The surface this binder covers is mostly helical and largely greasy. Phenylalanines, leucines and an isoleucine form its middle, a short loop borders one side, and polar and charged side chains lie around the edges. It belongs to a pentatricopeptide repeat-containing protein from Symbiodinium, and the sequence shown may be one domain of it. Proteins of this family typically bind RNA.

The binder is a nanobody, which meets the target mainly through three loops, CDR1, CDR2 and CDR3. Every structure and every binding effect described here is computed, not measured. Residues are numbered sequentially along each chain, so antibody numbering schemes may differ.

Target sequence: MNELLSASVSRDGIKRALTSWGDGLLRARSAEGKKALQELAQRRPGAFCHVLDLVRAGEAPKTLPLRKKHVHTAILAFGKEQLWQQALRLFSAMPEAKLRPGVISFNATISALEKAVDF

Starting binder sequence: QVKLEESGGGLVQAGGSLRLSCAASGRIFSNSIMGWFRQTPGKERELVAAIDPSGSNTHYADSVKGRFTISRDNAKSTVYLQMNSLKPEDTAVYYCAALPTLTYSAYWGPGTQVTVSS

The two are predicted to dock like this:
């Protein structure tokens, strides 16, 4: 899973890193998978967007332990970088990745917008 | 493309109420986060309240929680801000904003003045 943090920021690099684990290993080491996703979302939110894109396209491992909190972390990370458009894109992509947005999802998105929207 | 227009502002005594309305034209209202922002002279605009496209999730600034209520009527392409228990600190120009979830644009109304006298 540390391959995610060292992977290329490209979609193909992220895809290779995710598939190197395979479904069996991800199922057996779900806690490590969740931690790696959390670190990716926090440290490289642009690369994390590729994880979500792969999930939406059905190209990610079925057992990838993706959680709403990973998306929320990336949304907040974009807000800190004043990249509100990317934060809004992540929020809007949650349903297509089968992650139902809730109050925490909305609040994270609004927090990112407050910091960054230019009048 | 999108045009937003606020109404309902004015002068009110402390403890009073006002209801702001924002009518949107254009086709993107139903897929937009809608929000109310306010600005006092010399300060940046601050978020007051926001509501997601379905109306299921709302967010309020701490300073207005319990006093203000945001709602939307998607059939009328209109968002509302019910402001109760108004304080002089609520005096500001209030702006309606639309943030479409399918584009990277923000649309703003011209603003409406709310003045709360003590």
């Amino acid at each position: 899973m540390n391959e995610l943090l060292s992977a290329s920021v490209s979609r193909d690099g992220i895809k290779r890193a995710l598939t190197s684990w395979g479904d069996g290993l991800l199922r057996a080491r779900s806690a490590e998978g969740k931690k790696a996703l959390q670190e990716l979302a926090q440290r490289r939110p642009g690369a994390f967007c590729h994880v979500l894109d792969l999930v939406r396209a059905g190209e990610a491992p079925k057992t990838l332990p993706l959680r709403k909190k990973h998306v929320h972390t990336a949304i907040l990370a974009f807000g800190k970088e004043q990249l509100w458009q990317q934060a809004l894109r992540l929020f809007s992509a949650m349903p297509e990745a089968k992650l139902r947005p809730g109050v925490i999802s909305f609040n994270a998105t609004i927090s990112a917008l407050e910091k960054a929207v230019d009048f | 493309q999108v045009k937003l227009e606020e109404s309902g502002g004015g002068l009110v005594q402390a403890g009073g109420s006002l209801r702001l309305s924002c009518a949107a034209s254009g086709r993107i209202f139903s897929n937009s986060i809608m929000g109310w922002f306010r600005q006092t002279p010399g300060k940046e605009r601050e978020l007051v309240a926001a509501i997601d496209p379905s109306g299921s999730n709302t967010h309020y600034a701490d300073s207005v929680k319990g006093r203000f209520t945001i709602s939307r009527d998607n059939a009328k392409s209109t968002v509302y801000l019910q402001m109760n228990s108004l304080k002089p600190e609520d005096t500001a120009v209030y702006y309606c904003a639309a943030l479409p979830t399918l584009t990277y644009s923000a649309y703003w109304g011209p603003g409406t003045q709310v003045t709360v006298s003590s």

In the starting model, binder residues I33, A50, D52, N57 and H59 gather around target F106, while Y104 in CDR3 reaches target Q85 and R89. This design is the first running best.

## Variant 1: D52R and N57V

Both mutations are in CDR2. D52 packs against target F106. N57 packs against target G102 and F106, and its side chain hydrogen-bonds to the backbone of V103. Arginine reverses the charge at 52, and valine makes 57 greasy.

The D52R and N57V variant is predicted to bind the target worse, and the running best stays. The model settles on no reliable placement, so there are no new contacts to read. Losing aspartate's negative charge may contribute, but the pair cannot be separated.

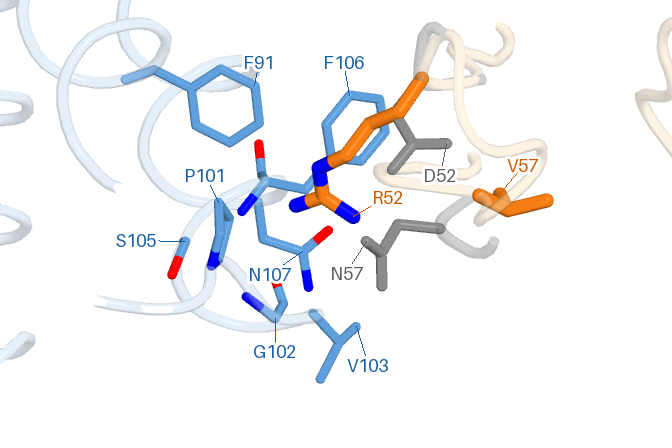
D52R and N57V laid onto the earlier design's pose, with the old side chains gray, the new ones orange and target residues including G102, V103 and F106 blue. Only one of the repeated predictions is pictured each time, with dashes for its possible hydrogen bonds; the discussion ignores those that don't recur across predictions.

## Variant 2: H59I and Y104W

H59, in CDR2, packs on target F106 and I110 and hydrogen-bonds to N107. Y104, in CDR3, packs on target Q85 and R89 and hydrogen-bonds to R89. The mutations put isoleucine at 59 and tryptophan at 104.

Carrying H59I and Y104W, the modelled complex appears less stable than the running best, which is kept. The new interface cannot be read with confidence. Isoleucine's side chain cannot hydrogen-bond to N107, a plausible part of the cost, though Y104W may share the blame.

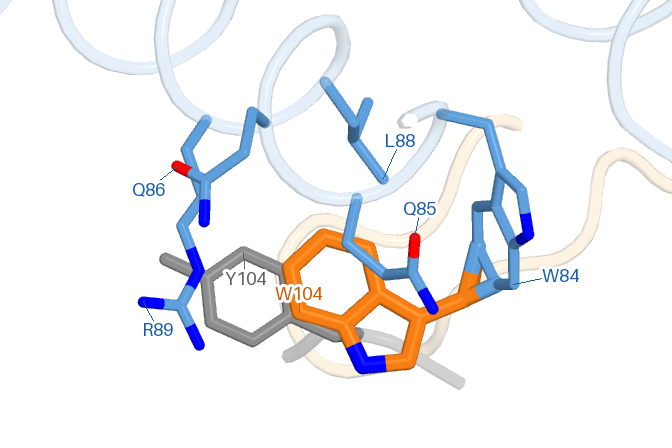
Close-up of Y104W beside target residues W84, Q85, L88 and R89.

## Variant 3: N57L

This mutation takes N57 alone, trading a polar side chain for a greasy one. Asparagine's contacts are with target G102 and F106, plus the hydrogen bond to the backbone of V103.

For the N57L variant, predicted affinity for the target rises relative to the running best, and N57L is carried forward. L57 packs on target P101, G102, V103 and F106. The wider greasy contact probably outweighs the lost hydrogen bond.

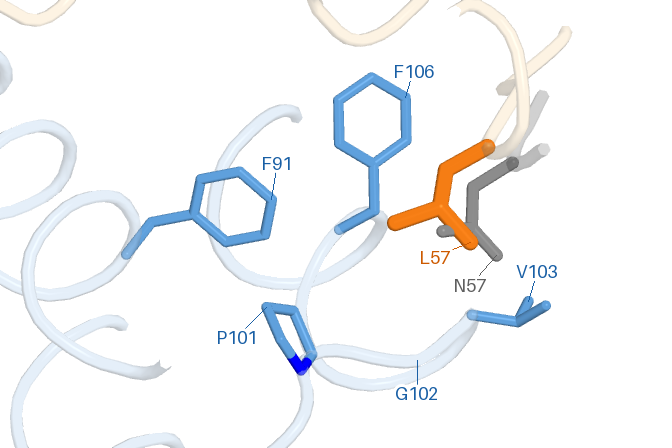
Close-up of N57L with target residues P101, G102, V103 and F106.

## Variant 4: T58V

T58 is the next CDR2 residue, and it only grazes target F106 and N107. Valine is close to threonine in size but lacks the hydroxyl.

Following T58V, this binder is expected to bind the target about as tightly as the running best, which stays unchanged. V58 makes the same marginal contacts. A side chain at the fringe probably has little influence here.

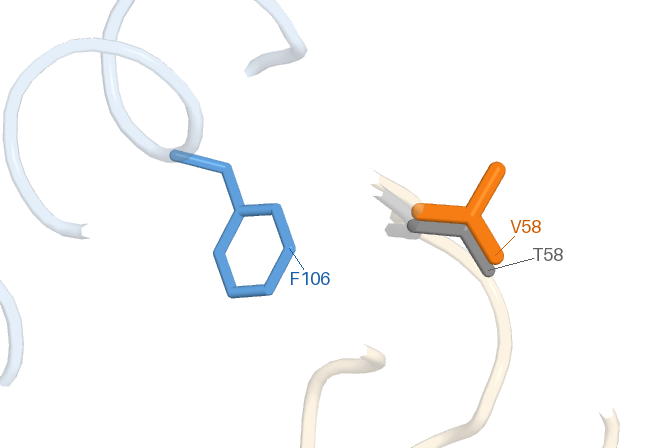
Close-up of T58V near target residue F106.

## Variant 5: A50L

A50 lies in CDR2, its small side chain packed against target F106 and I110. Leucine is also greasy, but considerably larger.

If A50L is engineered into this binder, the target is predicted to find it a much looser partner. The running best stays. No trustworthy pose emerges, so the fate of the old contacts is unknown. The likeliest problem is size: the space that suits alanine may not admit leucine.

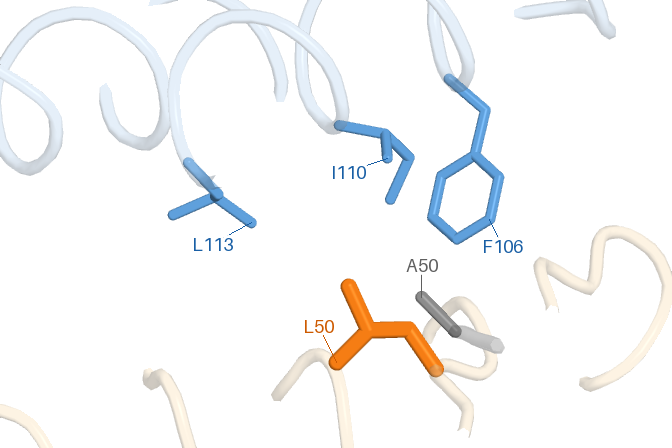
Close-up of A50L with target residues F106, I110 and L113.

## Variant 6: I33N and L99M

I33, in CDR1, packs on target F91 and F106. L99, in CDR3, packs on target W84. Asparagine makes 33 polar, while methionine keeps 99 greasy but more flexible.

The I33N and L99M variant is predicted to bind the target far worse, leaving the running best in place. Its contacts cannot be assigned. Polar asparagine is a poor match for two phenylalanines, which may explain part of the loss; the contribution of L99M is unresolved.

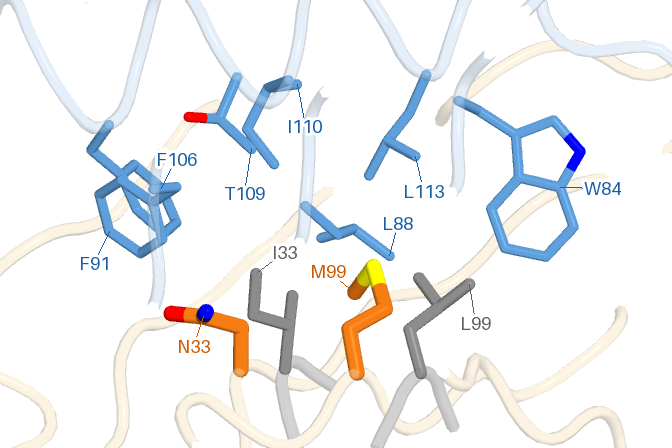
Close-up of I33N and L99M with target residues including W84, F91, F106 and L113.

## Variant 7: I33L and L57P

I33 still packs on target F91 and F106, and L57 on P101, G102, V103 and F106. Leucine at 33 only rearranges the greasy side chain, whereas proline at 57 is shorter and rigid.

Carrying I33L and L57P, the modelled complex appears far less stable than the running best, which remains. Neither residue has a dependable new position. Proline cannot extend as leucine does, so lost reach at 57 is a reasonable suspect, but I33L is not cleared.

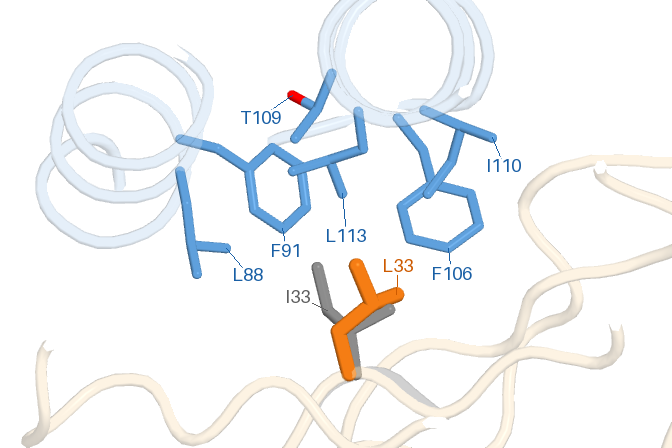
I33L laid onto the earlier design's pose, with target residues including F91, F106 and L113.

## Variant 8: L57W and H59L

Two CDR2 neighbors change. L57 packs on target P101, G102, V103 and F106; H59 packs on F106 and I110 and hydrogen-bonds to N107. Tryptophan adds bulk at 57, and leucine makes 59 greasy.

For the L57W and H59L variant, predicted affinity for the target falls far below that of the running best, which is retained. The model offers no firm interface to inspect. As with isoleucine, leucine at 59 cannot keep the side-chain hydrogen bond to N107. That may matter, but L57W changes too.

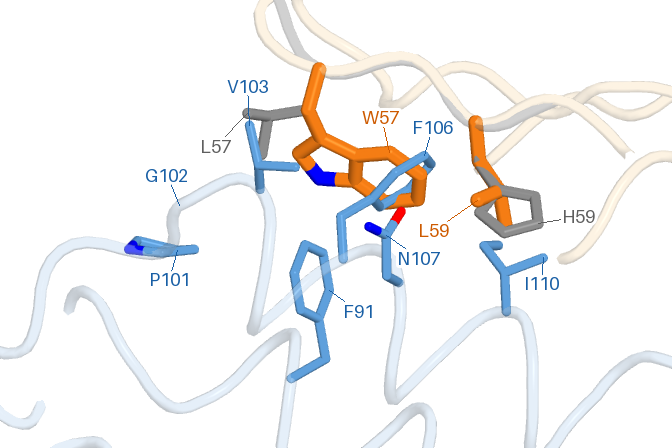
L57W and H59L laid onto the earlier design's pose, with target residues including G102, F106, N107 and I110.

## Variant 9: A50E and D52L

A50 packs on target F106 and I110, and D52 on F106. These mutations place a negative charge at 50 and remove one at 52.

Following A50E and D52L, this binder is expected to bind the target far less tightly, so the running best stands. Its pose is too uncertain to yield contacts. Glutamate is larger than alanine and brings charge to a greasy spot, a likely burden, though D52L may add to it.

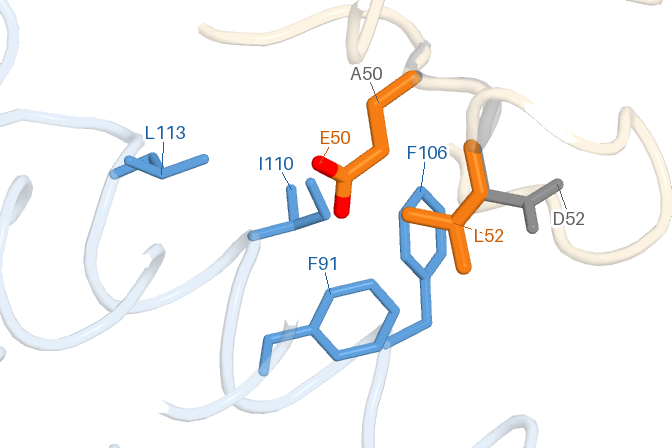
A50E and D52L laid onto the earlier design's pose, with target residues F91, F106, I110 and L113.

## Variant 10: I33T

Here I33 changes alone. Its isoleucine packs on target F91 and F106; threonine is smaller and carries a hydroxyl.

If I33T is engineered into this binder, the target is predicted to find it a looser partner, and the running best is unchanged. Again the complex lacks a reliable pose. Threonine probably offers these phenylalanines too little greasy surface.

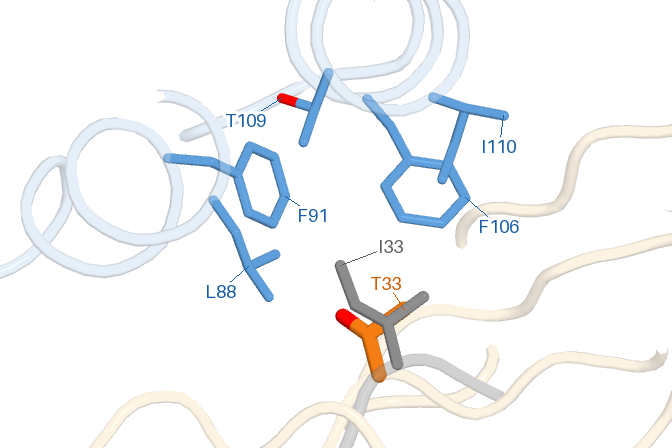
Close-up of I33T with target residues including F91, F106 and I110.

## Variant 11: P100D and Y104V

Both mutations are in CDR3. P100 only skims target L88, while Y104 packs on Q85 and R89 and hydrogen-bonds to R89. Aspartate introduces a negative charge at 100, and valine removes the aromatic ring and hydroxyl at 104.

The P100D and Y104V variant is predicted to bind the target far better, and both mutations are carried forward. D100 still only skims L88. V104 packs on Q85, L88 and R89, without the hydrogen bond. These small contact changes do not explain so large a gain, and neither mutation can claim it.

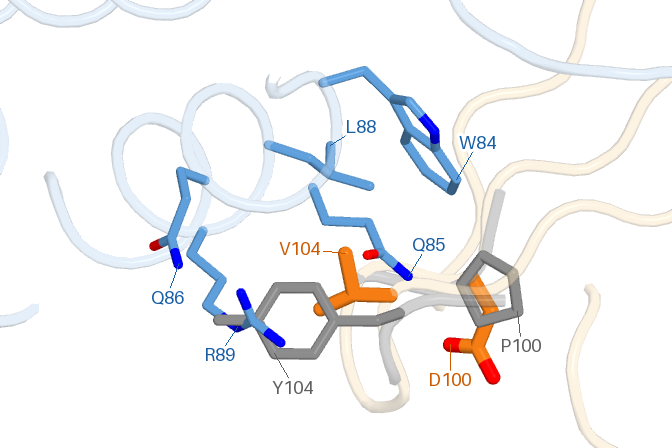
Close-up of P100D and Y104V with target residues W84, Q85, L88 and R89.

## Variant 12: L99I

In the running best, L99 now packs on target L113 and V117. Isoleucine has the same atoms in a different branching pattern.

Carrying L99I, the modelled complex appears about as stable as the running best, which stays. I99 keeps L113 but loses V117, and binder I33 loses its contact with target F91. The similar greasy character of the two side chains may be why the effect is so small.

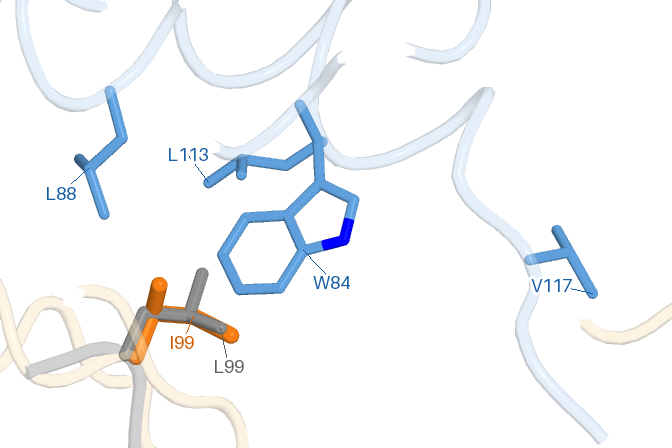
Close-up of L99I with target residues W84, L88, L113 and V117.

## Variant 13: L99F and V104F

L99 packs on target L113 and V117; V104 packs on Q85, L88 and R89. Both become phenylalanine, larger and aromatic.

For the L99F and V104F variant, predicted affinity for the target rises relative to the running best, and both mutations are carried forward. F99 packs on L113 and A116. F104 packs on L88 and R89, and its backbone hydrogen-bonds to Q85. Binder I33 gains L113, while L57 loses P101. Larger greasy side chains probably suit this patch, but the gain belongs to the pair.

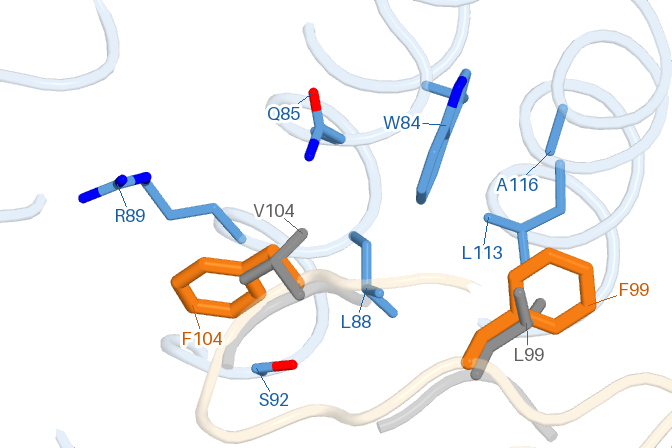
Close-up of L99F and V104F with target residues including Q85, L88, R89, L113 and A116.

## Variant 14: A50W and F104R

A50 packs on target F106 and I110. F104 packs on L88 and R89, with its backbone hydrogen-bonded to Q85. Tryptophan greatly enlarges 50, and arginine puts a positive charge at 104.

Following A50W and F104R, this binder is expected to bind the target far less tightly, so the running best holds. W50 actually gains contacts, packing on F106, I110, L113 and E114 and hydrogen-bonding to E114. R104 packs on Q85 and R89 but loses L88 and the backbone bond. Two positive charges meeting at R89 may hurt, though A50W could also be costly.

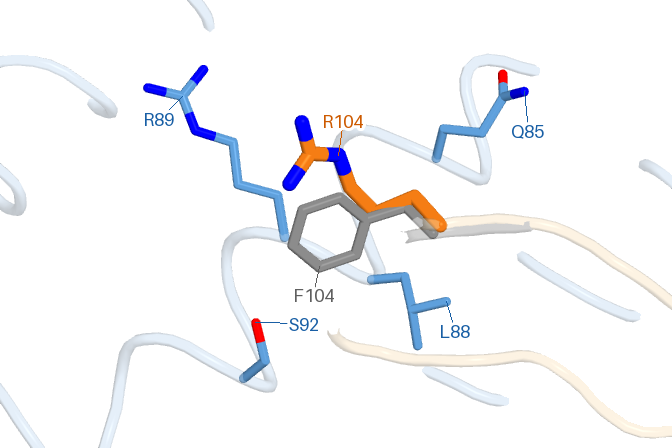
Close-up of F104R with target residues Q85, L88, R89 and S92.

## Variant 15: F99S and T101P

F99 packs on target L113 and A116, while T101 lightly touches L88 and S92. Serine is small and polar; proline stiffens the loop.

If F99S and T101P are engineered into this binder, the target is predicted to find it a much looser partner, and the running best remains. The whole pose shifts. S99 packs on L88 and hydrogen-bonds to its backbone and to S92; P101 packs on S92, with a backbone hydrogen bond to target R56. Binder L47 loses I110 and E114. Serine probably cannot replace phenylalanine's greasy bulk, but T101P is not excluded as a cause.

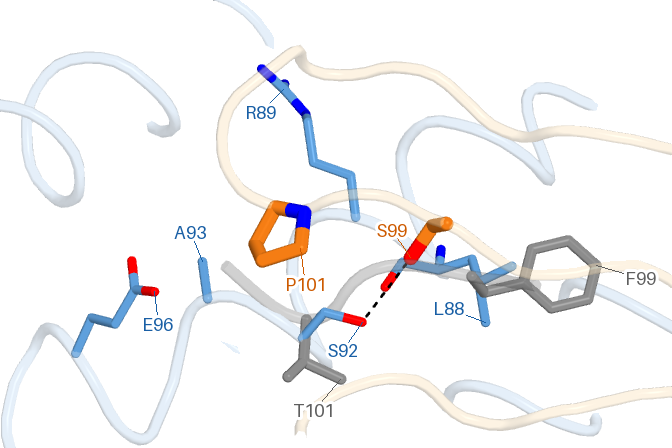
F99S and T101P, with the old binder laid onto the new pose, near target residues L88, R89 and S92.

## Variant 16: D52L

D52 packs on target F106. Leucine removes its charge and adds greasy surface, this time without another mutation.

The D52L variant is predicted to bind the target worse, and the running best stays. L52 packs on both F91 and F106, yet binder I33 loses L113 and A50 loses F106. The new contact may come at its neighbors' expense.

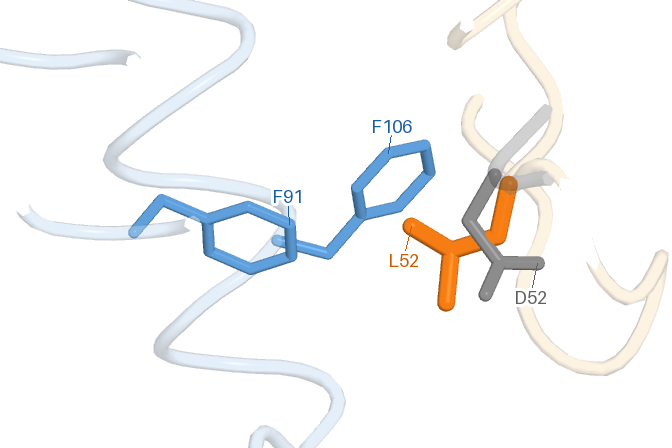
Close-up of D52L with target residues F91 and F106.

## The overall best

The best design is the one reached with L99F and V104F. Relative to the start it carries N57L, L99F, P100D and Y104F, and it is predicted to bind far better.

Final binder sequence: QVKLEESGGGLVQAGGSLRLSCAASGRIFSNSIMGWFRQTPGKERELVAAIDPSGSLTHYADSVKGRFTISRDNAKSTVYLQMNSLKPEDTAVYYCAAFDTLTFSAYWGPGTQVTVSS

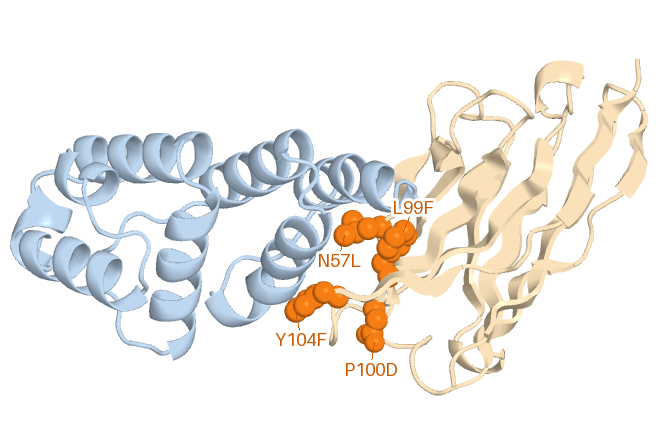
The whole final complex, with the target pale blue, the binder pale orange and the side chains that differ from the start shown as orange spheres.

## What this target wants from a binder

The predictions favor a greasy core around target F106, with its neighbors F91, I110 and L113. Binder position 33 should stay isoleucine: threonine alone is worse, and asparagine and leucine fail in pairs. Position 50 should stay small, since leucine alone is far worse and tryptophan fares badly in a pair despite its extra contacts. Position 57 favors leucine; valine, proline and tryptophan all appear in losing pairs.

Greasy is not always better. Aspartate is favored at 52, where leucine alone is worse. Histidine looks worth keeping at 59, where it hydrogen-bonds to N107, although its replacements were only tried alongside other mutations.

In CDR3, position 99 wants a greasy side chain. Leucine and isoleucine are predicted to be about equal, and phenylalanine belongs to a winning pair. At 104, valine and then phenylalanine arrive in winning pairs, while arginine, facing target R89, is in a losing one. Aspartate at 100 comes with a large gain, but its own share is unknown.

What to avoid, on these predictions, is bulk or charge at 50, polar side chains at 33, and probably a small polar one at 99.